The target was a DUF7302 family protein from Alcaligenaceae, or possibly a single domain of it. Its binding site consisted mainly of loops, with neighboring strand residues and the end of a helix, and combined an exposed tryptophan with acidic and basic side chains. The binder was an antibody Fv of 228 residues.

Target sequence: MQIKTLWGFEDDSRKLGTDESRVRAGVTFTDVDPKYGHELISKGLAEEVKEAPKAAPKTTKPAAPTETK

Starting design: VH: QVQLKESGPGLVAPSQSLSITCTVSGFPLKGAIISWIRQPPGKGLEWLGVIEITGDAYYNSAFLSRLSISKDNSKSQVFLKMNSLQTDDTAIYYCVRLDKLKLDVWGAGTTVTVSS VL: DVLMTQTPLSLPVSLGDQASISCRSSQSLLTSSGENRLEWYLQKPGQSPQLLIYKASNRFSGVPDRFSGSGSGTDFTLKINRVEAEDLGLYYCFQILDMIGTFGGGTKLEIK

Folding the sequences together gives this model.
Amino acid sequence: MQIKTLWGFEDDSRKLGTDESRVRAGVTFTDVDPKYGHELISKGLAEEVKEAPKAAPKTTKPAAPTETK
Amino acid sequence: QVQLKESGPGLVAPSQSLSITCTVSGFPLKGAIISWIRQPPGKGLEWLGVIEITGDAYYNSAFLSRLSISKDNSKSQVFLKMNSLQTDDTAIYYCVRLDKLKLDVWGAGTTVTVSS
Amino acid sequence: DVLMTQTPLSLPVSLGDQASISCRSSQSLLTSSGENRLEWYLQKPGQSPQLLIYKASNRFSGVPDRFSGSGSGTDFTLKINRVEAEDLGLYYCFQILDMIGTFGGGTKLEIK
């Protein structure tokens, strides 16, 4: 899963794959273990990042933002 | 029992600095996020800043030049320092825990009066 | 910083009335996860504020169902169906996107 950190914290378990235990606020991580990602979200330390909806697929008509979940 | 307690000077002269200590108990400060909020007399709540788990602080832009937030995890204390006080800095000052994106536990507040 | 504009400043009501409080933000509070990060707090006389609504529309635990939140993006509303005496006090909207929090100016709900 993909997450964005909302606050800085210490990732002593290194589950985010960083070189250091310190994790900064506002950073996006890809390929996060879903169990760990949901744990961070439940603590209010991260939010899930959904893939952004694409505008204007193969048609020339702009697509409205997709309400994907 | 989760508590936050503010301790401040009460009365401060204009142009002087304010120092307030927030002492937390019932939870480890090391893993916590603490915000400072004030309420001037007869007015609404004003958010001042926050100190996050790692010790980085973020401030309301109106206070950025004169506000400093720090902590000592081993003492369970968070510190607010505000320079260049004026009379409109008179308020009740709160420290508040931010947990799971919610301001869930508030101190009782400490009244600071800025007067000659 | 995100400006939060709250109206009205004072809202006199009779008990049993519906009350409606508006909050407008200077920036969208809709996150990439599809959540609106807008909270409502009540400060009763002589008390610290307490959380009522989070994520624009979710009632916090123990909050009566006569409280409801709605809105998205920049425009949000708190409604109180059938105001009771314990609902009187100061109401605030609040956001904390990107580590910087902002309160609305407050709305005093009071008896006519």
């Amino acid at each position: 899963m993909q997450i964005k950190t909302l606050w800085g914290f210490e990732d002593d378990s290194r589950k985010l794959g960083t070189d250091e235990s310190r994790v900064r606020a506002g950073v996006t991580f890809t390929d996060v273990d879903p169990k760990y990602g949901h744990e961070l979200i439940s603590k209010g330390l991260a939010e899930e990042v959904k893939e952004a909806p694409k505008a204007a697929p193969k048609t020339t008509k702009p697509a409205a933002p997709t309400e994907t979940k | 029992q989760v508590q936050l307690k503010e301790s401040g000077p009460g009365l401060v002269a204009p142009s002087q600095s304010l120092s307030i200590t927030c002492t937390v108990s019932g939870f480890p400060l090391k893993g916590a996020i603490i915000s400072w909020i004030r309420q001037p007399p007869g007015k609404g709540l004003e958010w001042l800043g926050v100190i996050e788990i790692t010790g980085d602080a973020y401030y309301n832009s109106a206070f950025l030049s004169r506000l400093s937030i720090s902590k000592d995890n081993s003492k369970s204390q968070v510190f607010l320092k505000m320079n260049s006080l004026q009379t409109d800095d008179t308020a009740i000052y709160y420290c508040v825990r931010l947990d799971k994106l919610k301001l869930d536990v508030w101190g009782a507040g400490t009244t600071v009066t800025v007067s000659s | 910083d995100v400006l939060m504009t709250q109206t009205p400043l004072s809202l006199p009501v009779s008990l049993g009335d519906q009350a409606s409080i508006s909050c407008r933000s200077s920036q969208s509070l809709l996150t990439s996860s599809g959540e609106n990060r807008l909270e409502w707090y009540l400060q009763k006389p002589g008390q610290s504020p307490q959380l009522l609504i989070y994520k624009a529309s979710n009632r916090f635990s123990g909050v009566p169902d006569r409280f409801s939140g709605s809105g998205s993006g920049t425009d949000f509303t708190l409604k109180i169906n059938r105001v009771e005496a314990e609902d009187l006090g100061l109401y605030y909207c609040f956001q904390i996107l990107d580590m910087i929090g902002t309160f609305g100016g407050g709305t005093k709900l009071e008896i006519k």

Every structure and binding outcome here came from computation, and none was measured. Binder residues carry the prefix H: for the heavy chain or L: for the light chain, and residues without a prefix belong to the target. Numbering is sequential along each chain and follows no antibody scheme. Each candidate was made from the best design at that point, called the parent, and compared with it.

In the starting model, Trp7 lay against H:Ile33, H:Val50, H:Glu52, H:Leu98, L:Ile96 and L:Met99. CDR-H2 ran alongside Gly8 and Phe9, and its H:Asp56 formed a salt bridge with Arg22. CDR-H3 reached Leu6 and Lys43, while CDR-L1 made polar contacts with Glu47.

The first candidate carried H:L98A in CDR-H3, and it ranked lower than the parent. H:Leu98 had rested against Trp7, whereas the alanine variant could not be placed on the target with confidence. Alanine keeps only a methyl group of the leucine side chain, so the substitution probably removed part of the nonpolar surface supporting the indole ring. The starting design remained the parent.

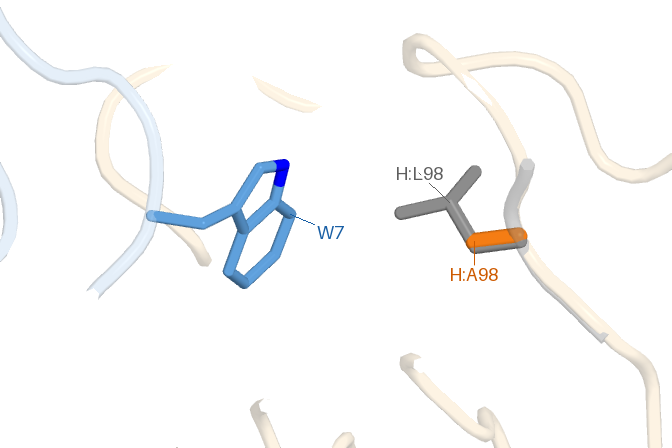
H:L98A beside Trp7, with the variant laid onto the parent's pose, the old side chain in gray, the new one in orange and the target in blue. These views use one predicted model apiece and draw its polar contacts as dashes; a bond that most other predictions lack is treated as absent in the text.

With L:G34R in CDR-L1, predicted binding was essentially unchanged. Neither the glycine nor the arginine made a consistent contact with the target, so the added positive charge found no lasting partner. The neighboring L:Ser33 gained a main-chain hydrogen bond with Glu48, but this brought no clear benefit, and the substitution was not kept.

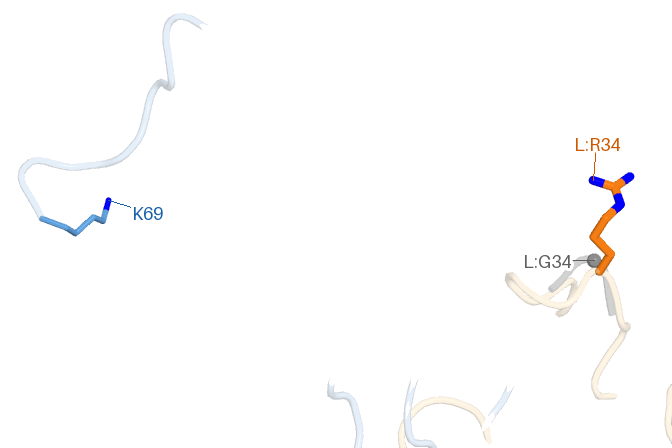
L:G34R, shown with Lys69 of the target.

One position earlier in the same loop, L:S33R was predicted to weaken binding. The serine hydroxyl had been hydrogen-bonded to Glu47, and the variant had no reliable docked arrangement. Arginine can pair well with glutamate, but it needs room to do so. It may have been too long for a place where serine already reached the carboxylate, especially with L:Arg37 paired to the same residue. The serine stayed.

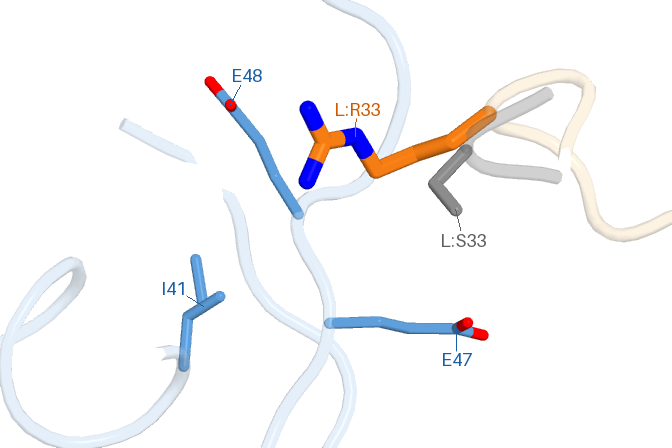
L:S33R with Ile41, Glu47 and Glu48.

Predicted affinity was lower for H:V50W, at the base of CDR-H2. H:Val50 had formed part of the surface around Trp7, and with tryptophan in its place the model did not settle on a trustworthy complex. A second indole most likely crowded the space that the target's own ring occupied. Together with H:L98A, this suggested that the pocket depended on a close fit and could be disturbed by either adding or removing bulk. Valine was retained.

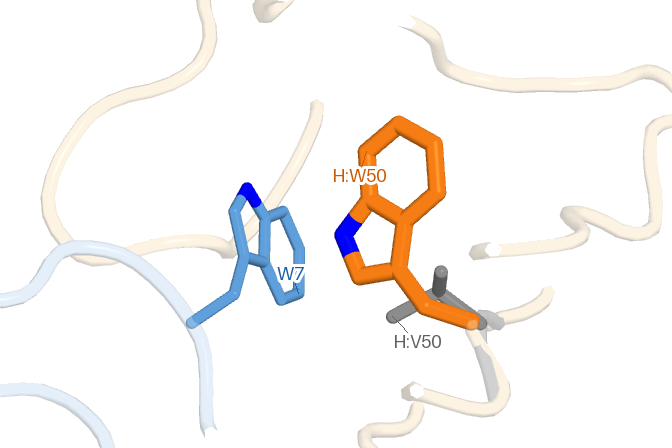
H:V50W beside Trp7, with the variant laid onto the parent's pose.

The next candidate combined H:T54I and H:G55A at the tip of CDR-H2, and the modelled interface improved greatly. H:Thr54 had touched Gly8, Phe9 and Arg22. Isoleucine kept these contacts and also reached Glu10 and Arg24. It is branched like threonine but larger and wholly nonpolar, which plausibly suited the phenylalanine and the hydrocarbon portions of the long charged side chains.

Position H:55 had no consistent target contact as either glycine or alanine, although alanine could have restricted the loop's flexibility. Elsewhere, L:Thr31 lost its hydrogen bond to Glu47. The new contacts pointed toward the isoleucine, but the two substitutions were not tested separately, so the gain belonged to the pair. This candidate became the parent.

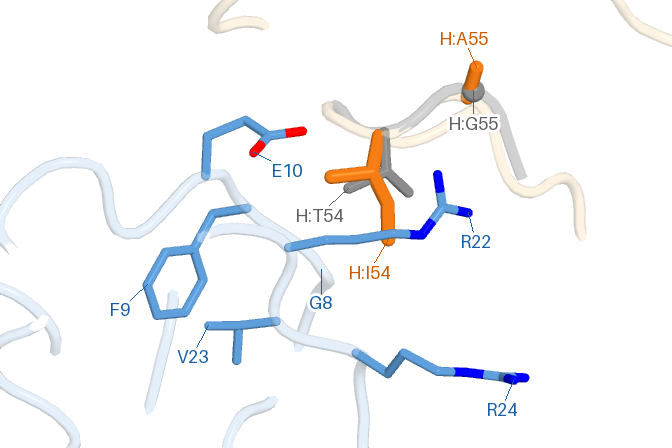
H:T54I and H:G55A with Gly8, Phe9, Glu10, Arg22, Val23 and Arg24.

L:I96M, in CDR-L3, ranked about level with the new parent. Isoleucine and methionine both lay against Trp7. The two are nonpolar and similar in volume, and the more flexible methionine apparently supplied an equivalent surface for the ring. Isoleucine was left in place.

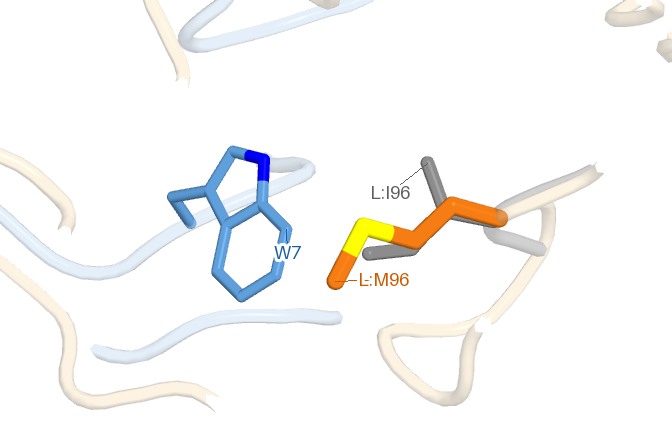
L:I96M beside Trp7.

H:E52H, in CDR-H2, sharply reduced predicted binding. In the parent, H:Glu52 had contacted Trp7 and Gly8 and made a hydrogen bond to the Gly8 backbone. No dependable binding geometry emerged for the histidine variant. A carboxylate is a good acceptor for a backbone NH, and the bulkier, usually neutral imidazole probably could not reproduce that interaction so close to Trp7. The substitution was discarded.

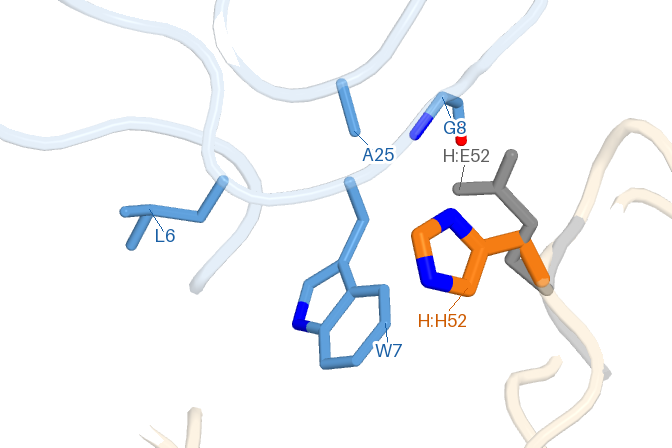
H:E52H with Leu6, Trp7, Gly8 and Ala25, with the variant laid onto the parent's pose.

Predicted affinity was higher with L:M99Q in CDR-L3. Methionine had packed against Trp7 and Ala25. Glutamine preserved both contacts and added a hydrogen bond to the backbone of Leu6, and the binder shifted on the target. Glutamine has roughly the reach of methionine but ends in an amide, so it could cover a similar surface while satisfying a main-chain polar group. That was a likely source of the gain, though the shift may also have contributed. The candidate became the parent.

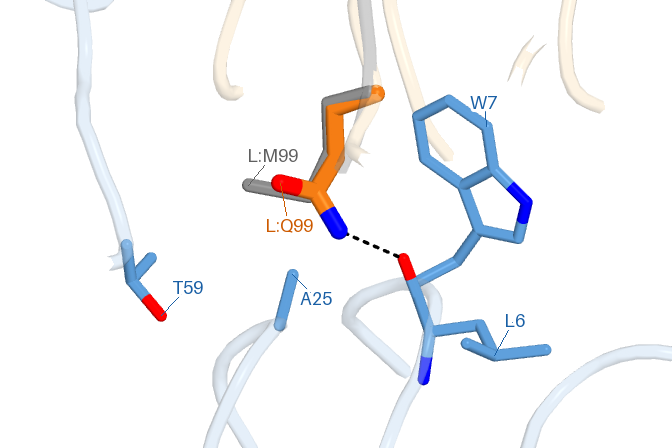
L:M99Q with Leu6, Trp7, Ala25 and Thr59, with the previous binder laid onto the new pose.

A candidate with both H:I54F and H:A55G in CDR-H2 ranked far lower. In the parent's pose, H:Ile54 had contacted Gly8, Phe9, Glu10, Arg22 and Arg24, and its backbone had made a hydrogen bond to Arg22. Phenylalanine retained only the packing with Phe9, Glu10 and Arg22, and the binder moved. H:Ala55 had by this stage come to touch Glu67, near the target's C terminus, and glycine lost that contact.

A flat ring may have fitted this surface less well than a branched chain, and glycine may have loosened the loop. Their separate effects could not be told apart, and neither was carried forward.

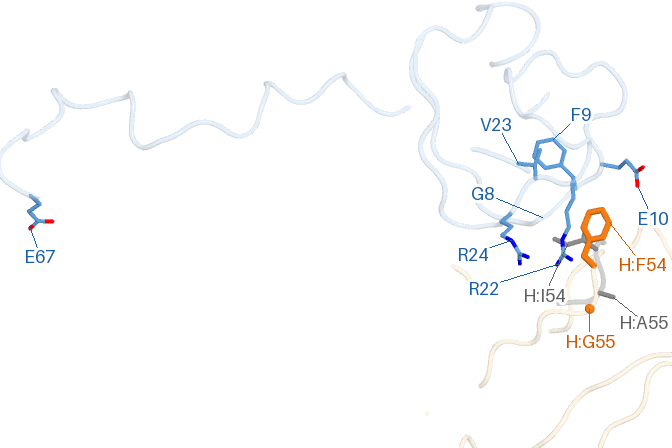
H:I54F and H:A55G with Gly8, Phe9, Glu10, Arg22, Arg24 and Glu67.

The modelled interface deteriorated with the single substitution H:A55T. Threonine did not keep the alanine's contact with Glu67 and made no regular contact of its own. L:Arg37 gained packing against Leu6, which did not make up the difference. A side chain branched next to the backbone may have been awkward at this turn of CDR-H2, although the contacts alone did not establish the cause. Alanine stayed.

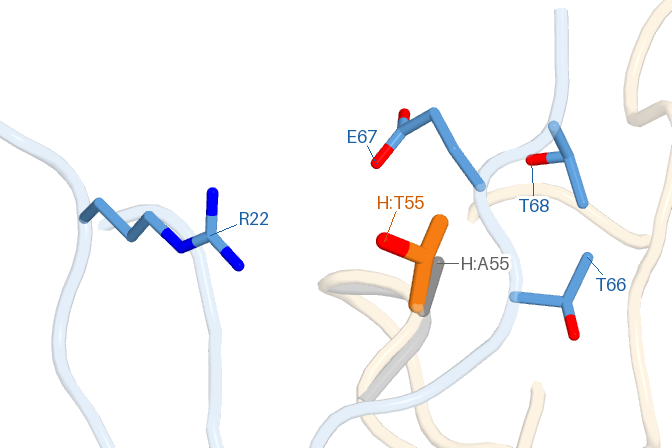
H:A55T with Arg22, Thr66, Glu67 and Thr68.

H:E52D, which shortened the CDR-H2 acid by one methylene group, was predicted to strengthen binding. Aspartate made the same contacts as glutamate, lying against Trp7 and Gly8 and hydrogen-bonding to the Gly8 backbone. The difference appeared next door: the pose shifted, and H:Ile53 gained a main-chain hydrogen bond with Gly8. The shorter side chain may have let the two backbones approach each other while keeping the carboxylate that histidine had lacked. This candidate became the parent.

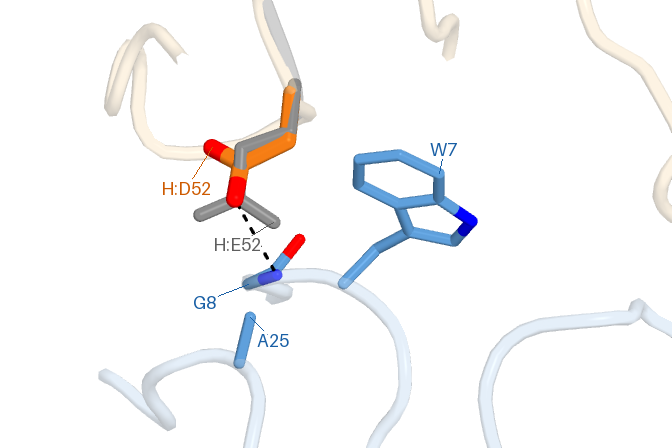
H:E52D with Trp7, Gly8 and Ala25, with the previous binder laid onto the new pose.

Pairing L:S32I in CDR-L1 with L:D98N in CDR-L3 made little difference to predicted affinity. L:Ser32 had formed hydrogen bonds to the backbone of Glu48 and Lys50. Isoleucine, which has no hydroxyl, instead packed against Lys4, Glu47 and Val49. At L:98, aspartate and asparagine each only grazed Lys4. The new packing may have offset the lost hydrogen bonds, and the parent was kept.

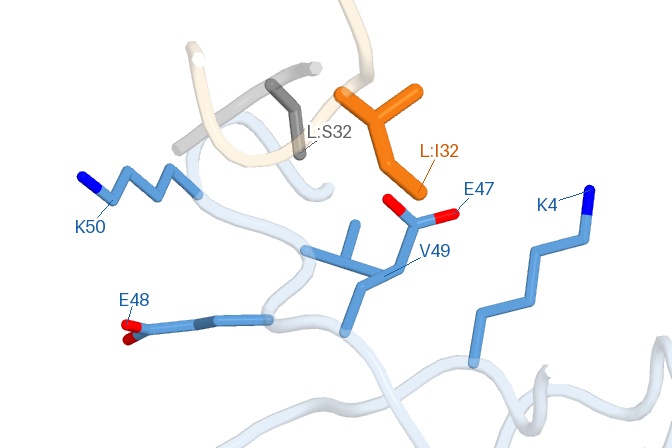
L:S32I with Lys4, Glu47, Glu48, Val49 and Lys50.

Predicted binding fell steeply with H:I54H in CDR-H2. Histidine still touched Gly8, Phe9, Glu10 and Arg22, and it added a hydrogen bond to Glu10. However, it lost the isoleucine's contact with Arg24, and H:Asp56 lost the salt bridge that it had made with the same arginine in the parent. An extra hydrogen bond was therefore no guarantee of a better design. Threonine, phenylalanine and histidine at H:54 had all lacked the Arg24 contact, which suggested that isoleucine's shape helped to engage this part of the site. Isoleucine was retained.

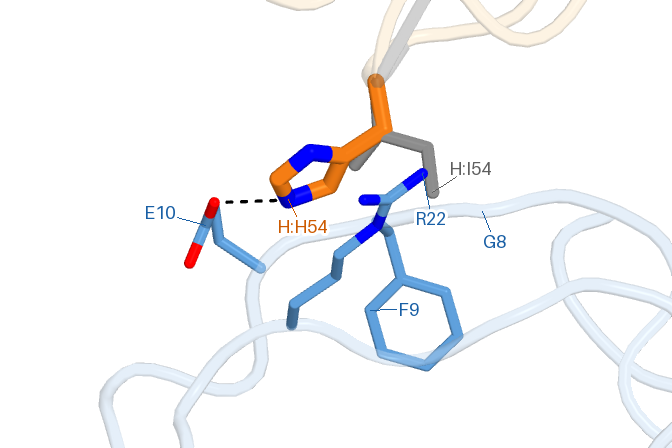
H:I54H with Gly8, Phe9, Glu10 and Arg22, with the parent laid onto the variant's pose.

On its own, L:S32I ranked about the same as the parent. The serine's hydrogen bonds to the backbone of Glu48 and Lys50 again gave way to packing against Lys4, Glu47 and Val49, and H:Ile53 picked up a contact with Leu45. This edge of the interface thus seemed to accept either a small polar residue or a nonpolar one. The parent kept its serine.

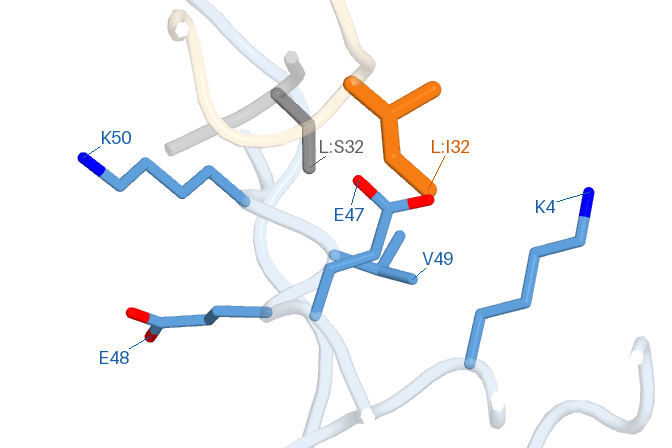
L:S32I alone, with Lys4, Glu47, Glu48, Val49 and Lys50.

H:G31L, in CDR-H1, had no appreciable effect on the modelled interface. Neither residue held a contact with the target. Although the position lay in a CDR, the added nonpolar side chain had no target surface within reach, and it was not adopted.

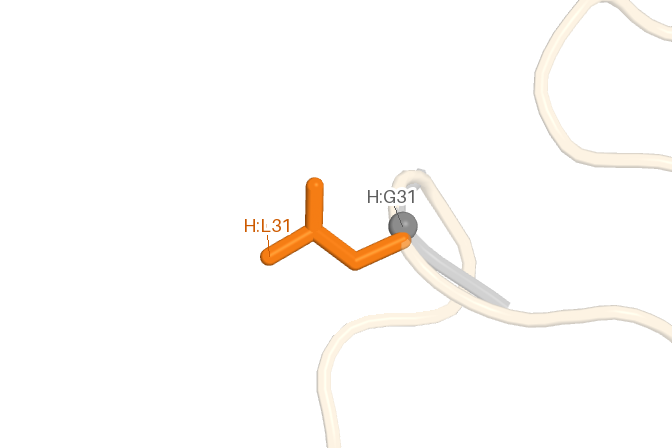
H:G31L, with no target residue close enough to be drawn.

Predicted binding was also about unchanged for L:D98N alone. The CDR-L3 aspartate had been in marginal contact with Lys4, and the asparagine had no persistent contact. Removing the negative charge had no clear cost, so any attraction to the lysine probably contributed little. The parent was kept.

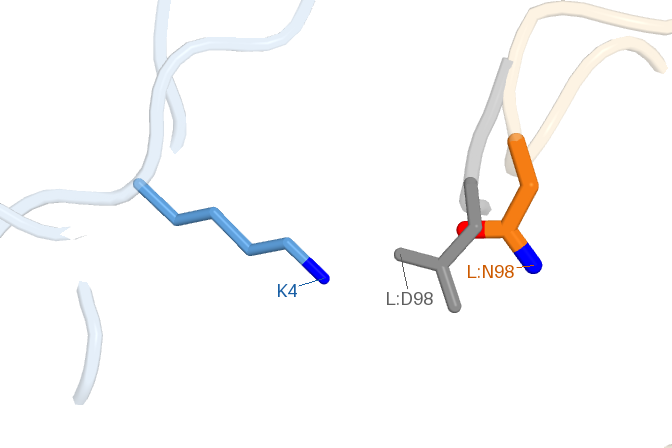
L:D98N beside Lys4.

The best design overall carried H:E52D, H:T54I, H:G55A and L:M99Q. It ranked far higher than the starting design, and its interface was predicted with confidence.

Final design: VH: QVQLKESGPGLVAPSQSLSITCTVSGFPLKGAIISWIRQPPGKGLEWLGVIDIIADAYYNSAFLSRLSISKDNSKSQVFLKMNSLQTDDTAIYYCVRLDKLKLDVWGAGTTVTVSS VL: DVLMTQTPLSLPVSLGDQASISCRSSQSLLTSSGENRLEWYLQKPGQSPQLLIYKASNRFSGVPDRFSGSGSGTDFTLKINRVEAEDLGLYYCFQILDQIGTFGGGTKLEIK

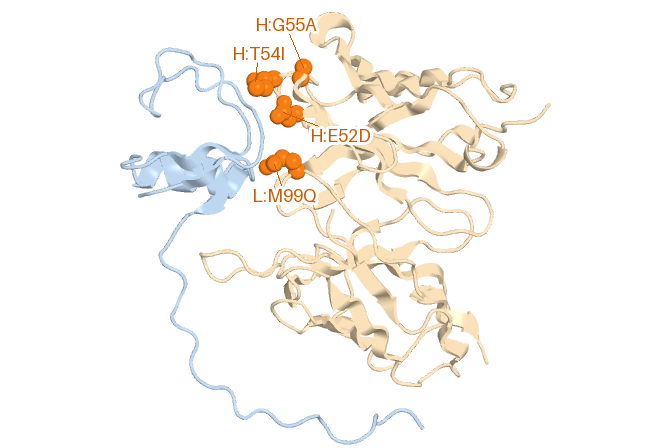
The whole final complex, with the target in pale blue, the binder in pale orange and the side chains that differ from the start as orange spheres.

The predictions favored a binder that enclosed Trp7 in a closely fitting, mostly nonpolar pocket. In the final model, H:Ile33, H:Val50, H:Tyr58, H:Leu98 and L:Ile96 lined this pocket, with methionine an acceptable alternative at L:96. Around it, they favored polar groups that met the target's backbone: a short acid at H:52 and the main chain of H:53 for Gly8, and a glutamine at L:99 for Leu6. At the tip of CDR-H2, the preferred combination was a branched aliphatic residue at H:54, spanning Phe9, Glu10, Arg22 and Arg24, followed by a small alanine at H:55.

Charge pairs flanked this core, with H:Asp56 meeting Arg22 and Arg24 and L:Arg37 meeting Glu47, although neither binder residue was varied. The substitutions tried at H:31, L:32, L:34 and L:98 mattered little. The predictions argued against shrinking H:Leu98, placing bulky side chains at H:50 or L:33, putting a ring at H:52 or H:54, and replacing H:Ala55 with threonine.